# Mutating a minibinder against a Micrococcaceae DUF4145 domain-containing protein

Target, a DUF4145 domain-containing protein from Micrococcaceae: MMRTAFAKPSTERIMVIESLEVRPLMNGALWYVRFMTEILWGRSVGQTFHRTRAEILELGVRLELLIGGAIAAGYGQSASTAQELQHEMLGRLSIEQRISLLKRILDRKELTDNYPFVVPVLSRLFELRNAVAHSLSDGYDSRTRDIRLISFRKGVEKTTTYNALYLHWLIMEQCPAVERELAELYFSIAPPDASWHEN

Starting binder: MDKNKKLTGKQLGKFTELAFKLKEASSQKDEKKIRKYIKKAIKVANGDYPEVIEALKNAKSGEEAFIILISLIKEKSSQ

Predicted complex (target, then binder):
Amino acid sequence: MMRTAFAKPSTERIMVIESLEVRPLMNGALWYVRFMTEILWGRSVGQTFHRTRAEILELGVRLELLIGGAIAAGYGQSASTAQELQHEMLGRLSIEQRISLLKRILDRKELTDNYPFVVPVLSRLFELRNAVAHSLSDGYDSRTRDIRLISFRKGVEKTTTYNALYLHWLIMEQCPAVERELAELYFSIAPPDASWHEN
Amino acid sequence: MDKNKKLTGKQLGKFTELAFKLKEASSQKDEKKIRKYIKKAIKVANGDYPEVIEALKNAKSGEEAFIILISLIKEKSSQ
Repeated sequence: MMRTAFAKPSTERIMVIESLEVRPLMNGALWYVRFMTEILWGRSVGQTFHRTRAEILELGVRLELLIGGAIAAGYGQSASTAQELQHEMLGRLSIEQRISLLKRILDRKELTDNYPFVVPVLSRLFELRNAVAHSLSDGYDSRTRDIRLISFRKGVEKTTTYNALYLHWLIMEQCPAVERELAELYFSIAPPDASWHEN
Repeated sequence: MDKNKKLTGKQLGKFTELAFKLKEASSQKDEKKIRKYIKKAIKVANGDYPEVIEALKNAKSGEEAFIILISLIKEKSSQ
């Protein structure tokens, strides 16, 4: 039975990696050896791109909802105002504009250091979502684990290359961190009164 | 007290941004940017992670520096 993308390697694969010699720092970091093992023996985004495409698109939808909620909580003065903002106005902004608003909220409330992944990660996640939505896989280099995507917009061919290690880190490590941070941010800045929590 | 502790949120954010920039510079094979971002990462470490600082100084490529940073971020953010 084939596992979904991003499944962790089996115990057997981990045992093989434990035979590798690892030097005391970058090398004594057992995490580094296991991380490379998960890429080499587990799921590669390039090897399962079609399934990964659907998951990345769904991820984009979840992130947009979390981003919108946090922005509405940061600018809304009441639950009804926040709901109106989220439903009627934020959809007219580009994702880049919404990320900028979120950054302003974090800066204004001095929360950037409490939520360290939101600012650096979001634009890269949506860059990936856009690349995946408009492109086809054009090749995979098994030695470098690079995935080549090609798209055609307005008659112009555009090529983008993603490394599987980078995609694993972005999707499997950074995205869950950002999702958690956005949810926590919402609860830390939403007004606590009863009208906010009605409905 | 701060030596060998978890990364601060400020450090985590800066290391994360630098990891992205290192990967981008490596894809572009821009050796000047790779060296620049390695130097910035060493500065962000602020002497607190001497083994990581040494590994960054000895990194043979932007890819290796990237791996060093994401390993640090994962190891020190799970506390």

All structures, contacts and effects on binding described here were computed, not measured.

1. The first mutant was Glu17Leu + Ala55Val. Glu17, on the binder's first helix, formed a salt bridge with the target's Arg124, while Ala55 on the third helix had no steady contact with the target. The mutant was predicted to be a far weaker hit than the starting design, which remained the current lead. No reliable bound pose emerged. Leucine cannot pair with an arginine's charge, so the lost bridge was the likelier cause, although a bulkier residue at 55 could also have disturbed the binder's fold.

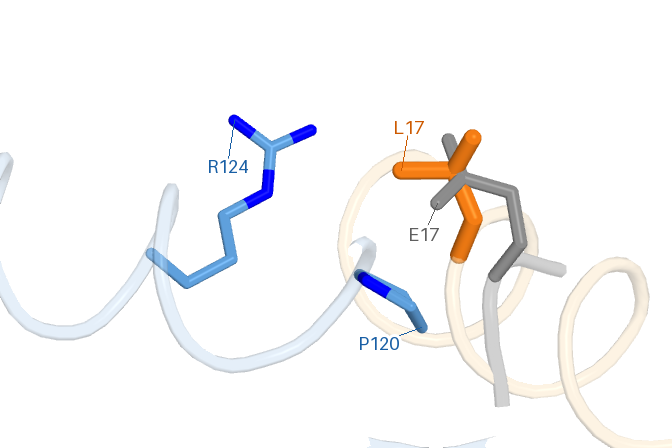
Glu17Leu near the target's Pro120 and Arg124, with the old side chain gray, the new one orange and target residues blue, as in all the close-ups. Here and below, any dashes link polar atoms that lie close in one sampled model; some don't hold up in repeat predictions, and the text doesn't count them.

2. In Glu51Ile + Ile70Trp, Glu51 on the third helix had no regular partner on the target, and Ile70 on the fourth lay against the target's Trp169. With both mutations made, the binder was expected to grip much more loosely than the current lead, and the pair was dropped. The complex could not be placed with confidence. An indole may have been too large for the space beside Trp169, but its effect could not be separated from that of removing the charge at 51.

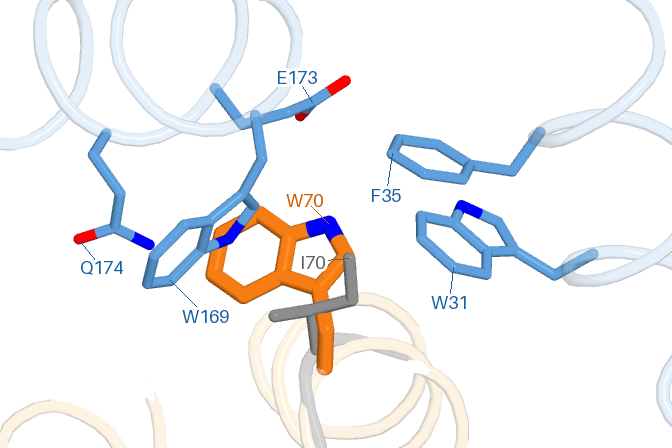
Ile70Trp with the target's Trp31, Phe35, Trp169, Glu173 and Gln174.

3. Ile67Thr altered a fourth-helix residue that rested on Leu165, in one of the target's helices. This mutant was predicted to bind far more loosely than the current lead and was set aside. It had no dependable pose. Threonine keeps isoleucine's branched shape but is shorter and carries a hydroxyl, so it probably weakened the hydrophobic contact while putting a polar group against a leucine that could not hydrogen-bond to it.

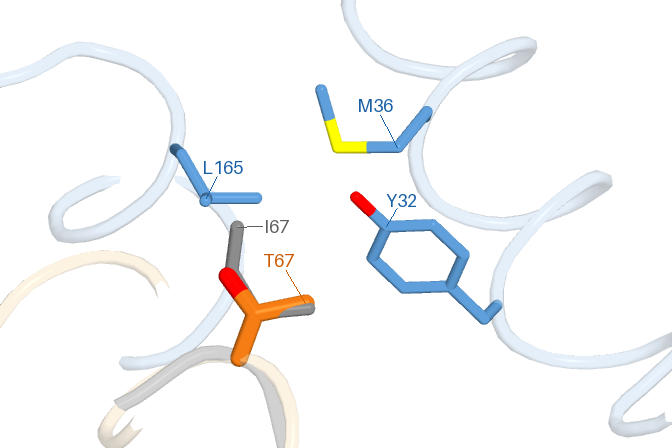
Ile67Thr with the target's Tyr32, Met36 and Leu165.

4. Phe20Ile changed the first-helix residue that nestled among the target's Pro120, Val121, Arg124, Tyr166, Trp169 and Leu170. In the predictions it underperformed the current lead by a wide margin and was not kept. No convincing complex was found. Isoleucine is also hydrophobic, but it has neither the reach nor the flat face of a phenyl ring, and it presumably left this largely nonpolar pocket poorly filled.

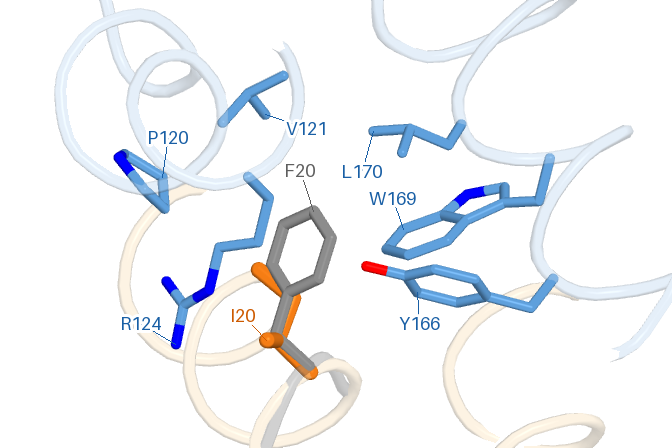
Phe20Ile among the target's Pro120, Val121, Arg124, Tyr166, Trp169 and Leu170.

5. Lys21Gln involved the next residue along the first helix, which only grazed the target's Arg124. Given this mutation, binding was expected to improve, and the mutant became the current lead. The pose shifted, yet Gln21 still only brushed Arg124, so its contacts did not explain the gain. One possibility was that removing a positive charge near the arginine eased repulsion where the binder's Glu17 and Glu24 formed their salt bridges.

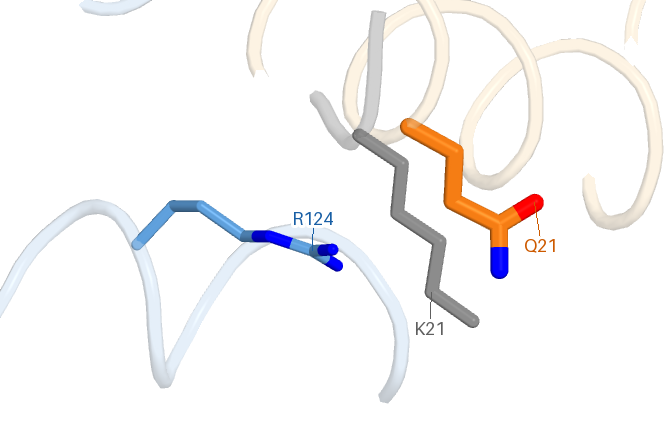
Lys21Gln beside the target's Arg124.

6. Phe20Ile + Ala25Ser was made on the Gln21 background. Phe20 occupied its pocket between the target's Pro120 and Trp169, and Ala25, further along the same helix, made no lasting target contact. The mutant's affinity was estimated to be far lower than that of the current lead, which stayed in place. There was no trustworthy pose to inspect. Phe20Ile alone had behaved the same way in the starting design, so it was probably enough to account for the loss, and little could be learned about Ser25.

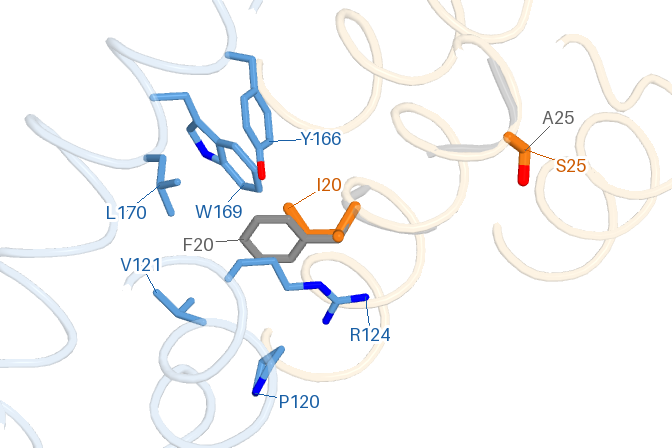
The Phe20Ile + Ala25Ser mutant, shown with the target's Pro120, Val121, Arg124, Tyr166, Trp169 and Leu170.

7. Phe20Trp + Glu75Leu put a larger aromatic in place of the pocket phenylalanine and replaced a fourth-helix glutamate that touched Leu20, in a loop of the target. It came out as a much weaker predicted hit than the current lead and was discarded. Its binding mode was unresolved. A pocket that suited phenylalanine might not accommodate tryptophan's fused rings, though Leu75 could have shared the blame.

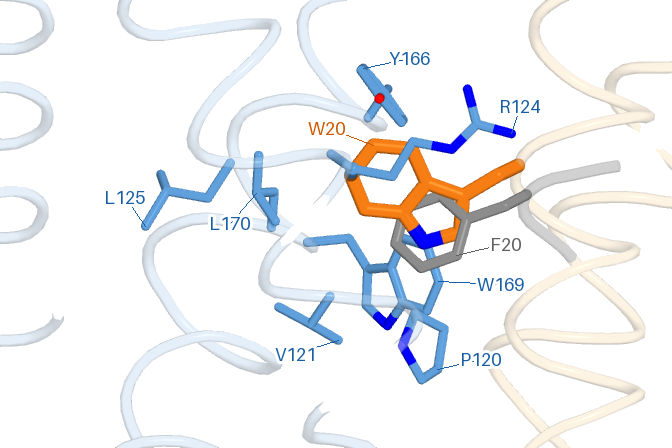
Phe20Trp with the target's Pro120, Val121, Arg124, Leu125, Tyr166, Trp169 and Leu170.

8. Ile67Thr was next made in the binder carrying Gln21, where Ile67 still leaned on the target's Leu165. The modelled grip was far looser than that of the current lead, and the mutation was left behind. Again no pose could be trusted. The same result on both backgrounds strengthened the inference that this spot called for a fully nonpolar side chain.

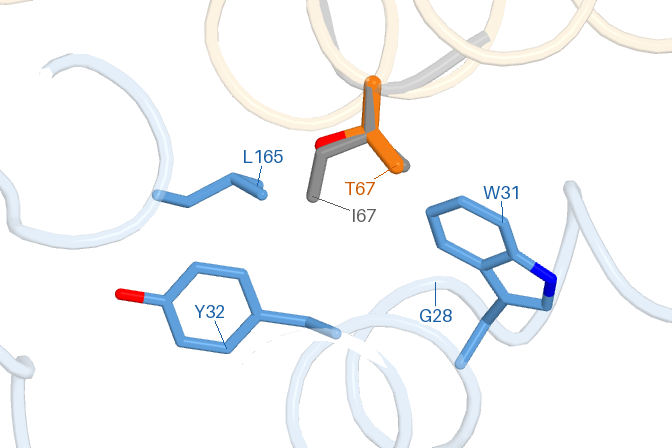
Ile67Thr with the target's Gly28, Trp31, Tyr32 and Leu165.

9. Lys74His replaced a fourth-helix lysine that lay against the target's Glu173 and formed a salt bridge with it. This binder was predicted to bind more tightly and took over as the current lead, now carrying Gln21 and His74. The pose moved, and the histidine both hydrogen-bonded to Glu173 and packed against it. A compact imidazole has less flexibility to lose on binding than a lysine does, which may have outweighed giving up the salt bridge.

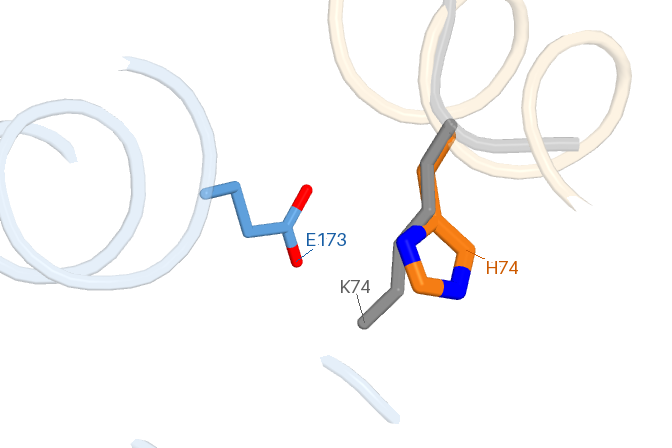
Lys74His beside the target's Glu173.

10. Glu17Gly removed the first-helix side chain that paired with the target's Arg124. The mutant fell far short of the current lead in predicted binding and was not pursued. It settled into no credible pose. Glycine tends to destabilize a helix, but the earlier mutant containing Leu17, a good helix former, had also fared badly. The loss of the carboxylate was common to both and offered the simplest explanation.

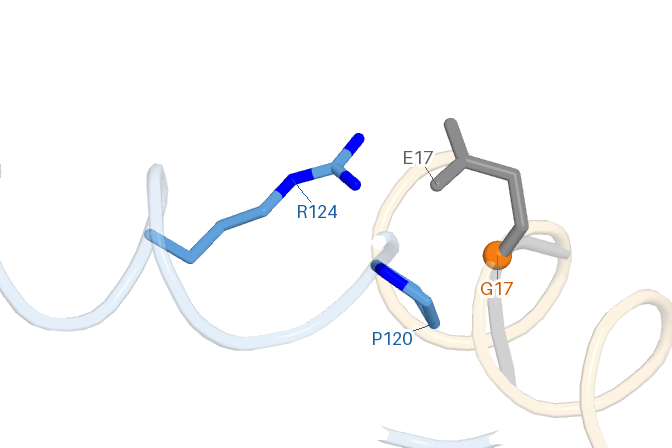
Glu17Gly near the target's Pro120 and Arg124.

11. In Ala19Gln + Ser77Ala, Ala19 on the first helix sat against the target's Trp169, and Ser77, in the binder's C-terminal tail, made glancing contact with the target's Phe117. Binding was expected to be greatly diminished, so the current lead was retained. The calculation gave no firm placement. A methyl group allows close approach to a tryptophan ring, and a longer, polar glutamine may have held the helix away, although Ser77Ala was never tested separately.

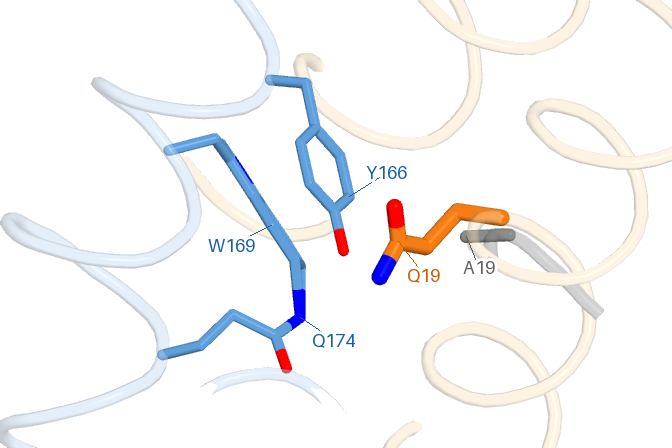
Ala19Gln with the target's Tyr166, Trp169 and Gln174.

12. Phe20Met offered a flexible, sulfur-containing side chain to the target pocket lined by Val121, Tyr166, Trp169 and Leu170, where the phenyl ring had sat. Its estimated affinity was far below that of the current lead, and it went no further. No well-defined complex resulted. Taken with the isoleucine and tryptophan mutants, this suggested that hydrophobicity alone was insufficient and that the pocket favored phenylalanine's particular size and shape.

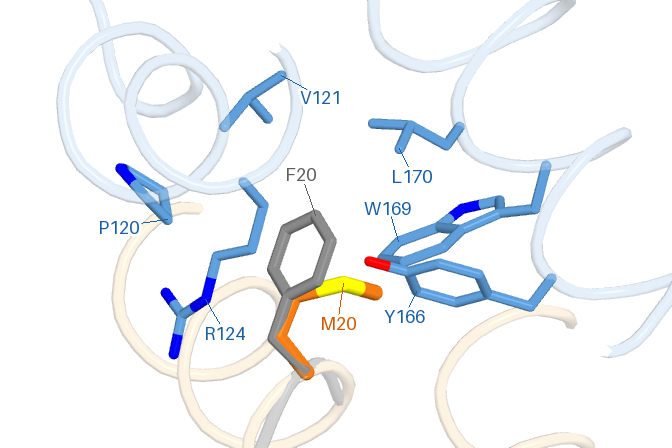
Phe20Met among the target's Pro120, Val121, Arg124, Tyr166, Trp169 and Leu170.

13. Gly13Asn + Asn58Asp changed a first-helix glycine that lightly touched the target's Pro116 and Pro120, along with a third-helix asparagine that had no consistent target contact. The mutant was a far weaker predicted hit than the current lead and was rejected. Its pose was too uncertain to interpret. A side chain at 13 might have crowded the target's proline-containing loop, but the new negative charge at 58 could not be excluded as a cause.

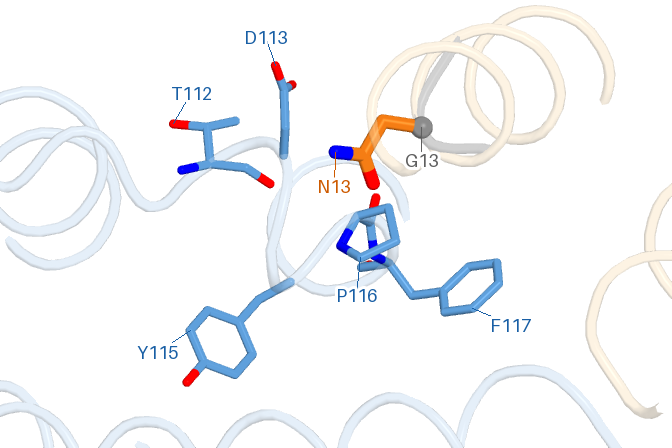
Gly13Asn with the target's Thr112, Asp113, Tyr115, Pro116 and Phe117.

14. Glu31Pro fell in the binder's second helix, at a residue with no persistent target contact. The binder was expected to grip about as tightly as the current lead, which was kept unchanged. Pro31 likewise stayed clear of the target, while elsewhere the binder's Glu75 picked up a contact with the target's Leu25, to no evident benefit. Proline often disrupts helices, but it was probably tolerated here because it lay near the start of one, where its missing backbone NH matters little.

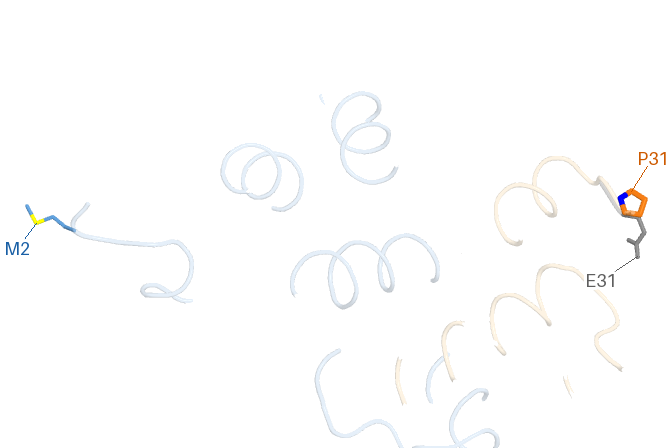
Glu31Pro with the target's Met2.

15. Thr16Tyr + Glu51Asn altered two contact residues. Thr16 on the first helix was tucked against the target's Phe117, Pro120 and Trp169, and Glu51 by this stage touched the target's Leu25. The mutant greatly underperformed the current lead in the predictions, and neither mutation was adopted. No secure pose was obtained. Tyrosine was plausibly too bulky for a space that fitted threonine, although the loss of the acid at 51 might also have mattered.

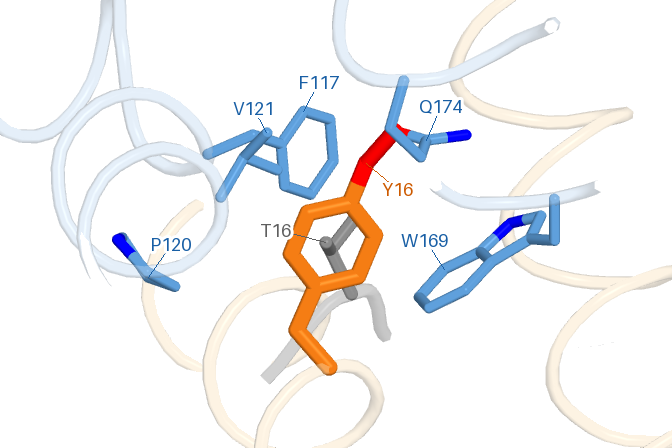
Thr16Tyr with the target's Phe117, Pro120, Val121, Trp169 and Gln174.

16. Leu12Met changed a first-helix leucine that lay on Pro116 and Phe117 in the target's loop. Predicted binding was essentially unaltered, and the current lead kept its leucine. Met12 covered the same target residues. This patch seemed less particular about shape than the pocket around the binder's Phe20, accepting either of these similarly sized nonpolar side chains.

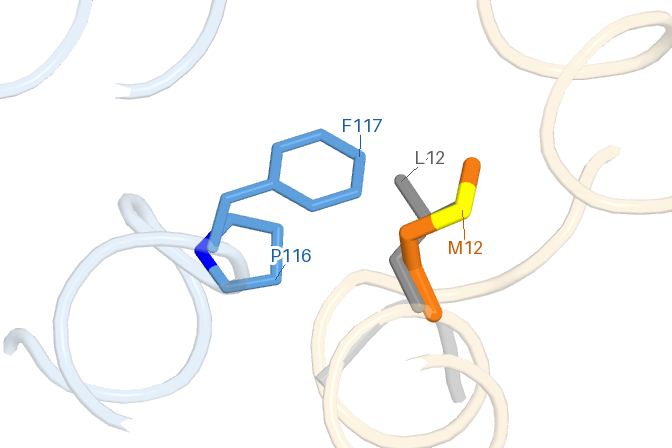
Leu12Met against the target's Pro116 and Phe117.

17. In Lys23Tyr + Glu51Asp, Lys23 on the first helix ran alongside the target's Asn163 and Tyr166, while Glu51 rested on the target's Leu25. Affinity was estimated to be higher than that of the current lead, and both mutations were carried forward. The pose shifted. Tyr23 kept the lysine's packing partners and added a hydrogen bond to the backbone of Asn163, in a strand of the target, whereas the shorter Asp51 only skimmed Leu25. A rigid ring that could both pack and hydrogen-bond was the more obvious source of the gain, but neither mutation was tested alone.

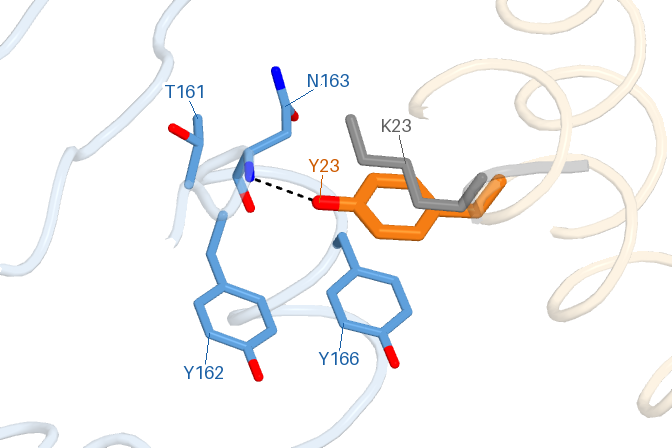
Lys23Tyr with the target's Thr161, Tyr162, Asn163 and Tyr166.

The best design overall carried Lys21Gln + Lys23Tyr + Glu51Asp + Lys74His. It had a confidently modelled interface and was predicted to bind far better than the starting design.

Final binder: MDKNKKLTGKQLGKFTELAFQLYEASSQKDEKKIRKYIKKAIKVANGDYPDVIEALKNAKSGEEAFIILISLIHEKSSQ

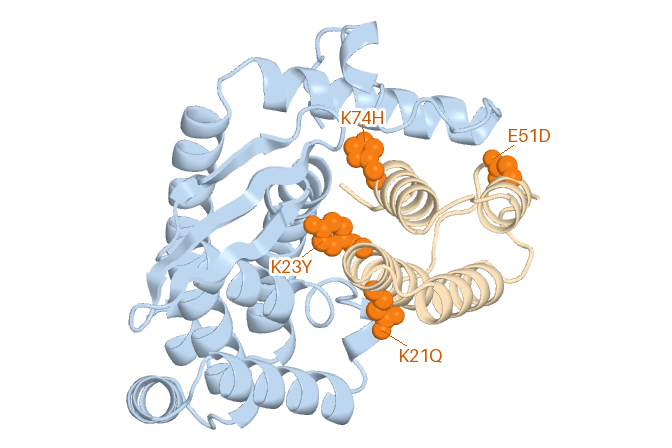
The whole final complex, with the target pale blue, the binder pale orange and the side chains that differ from the start as orange spheres.

The predictions favored a binder whose first and fourth helices covered the target's nonpolar surface around Trp169. On the first helix, they called for phenylalanine at 20, compact residues at 13, 16 and 19 (though these were changed only in double mutants), and leucine or methionine at 12. On the fourth, they favored a nonpolar side chain such as Ile67, which in the final model met the target's Ala29, Val33 and Leu165, with the binder's Phe66 and Ile70 packing on Leu165 and Trp169.

Around that core, the models preferred an acid at binder position 17 and neutral glutamine at 21, both near the target's Arg124. They also favored histidine at 74 facing the target's Glu173 and, together with Asp51, tyrosine at 23 reaching the backbone of the target's Asn163. The changes they argued against were replacing Phe20, removing the charge of Glu17, making position 67 polar and, less certainly, adding bulk at 13, 16, 19 or 70.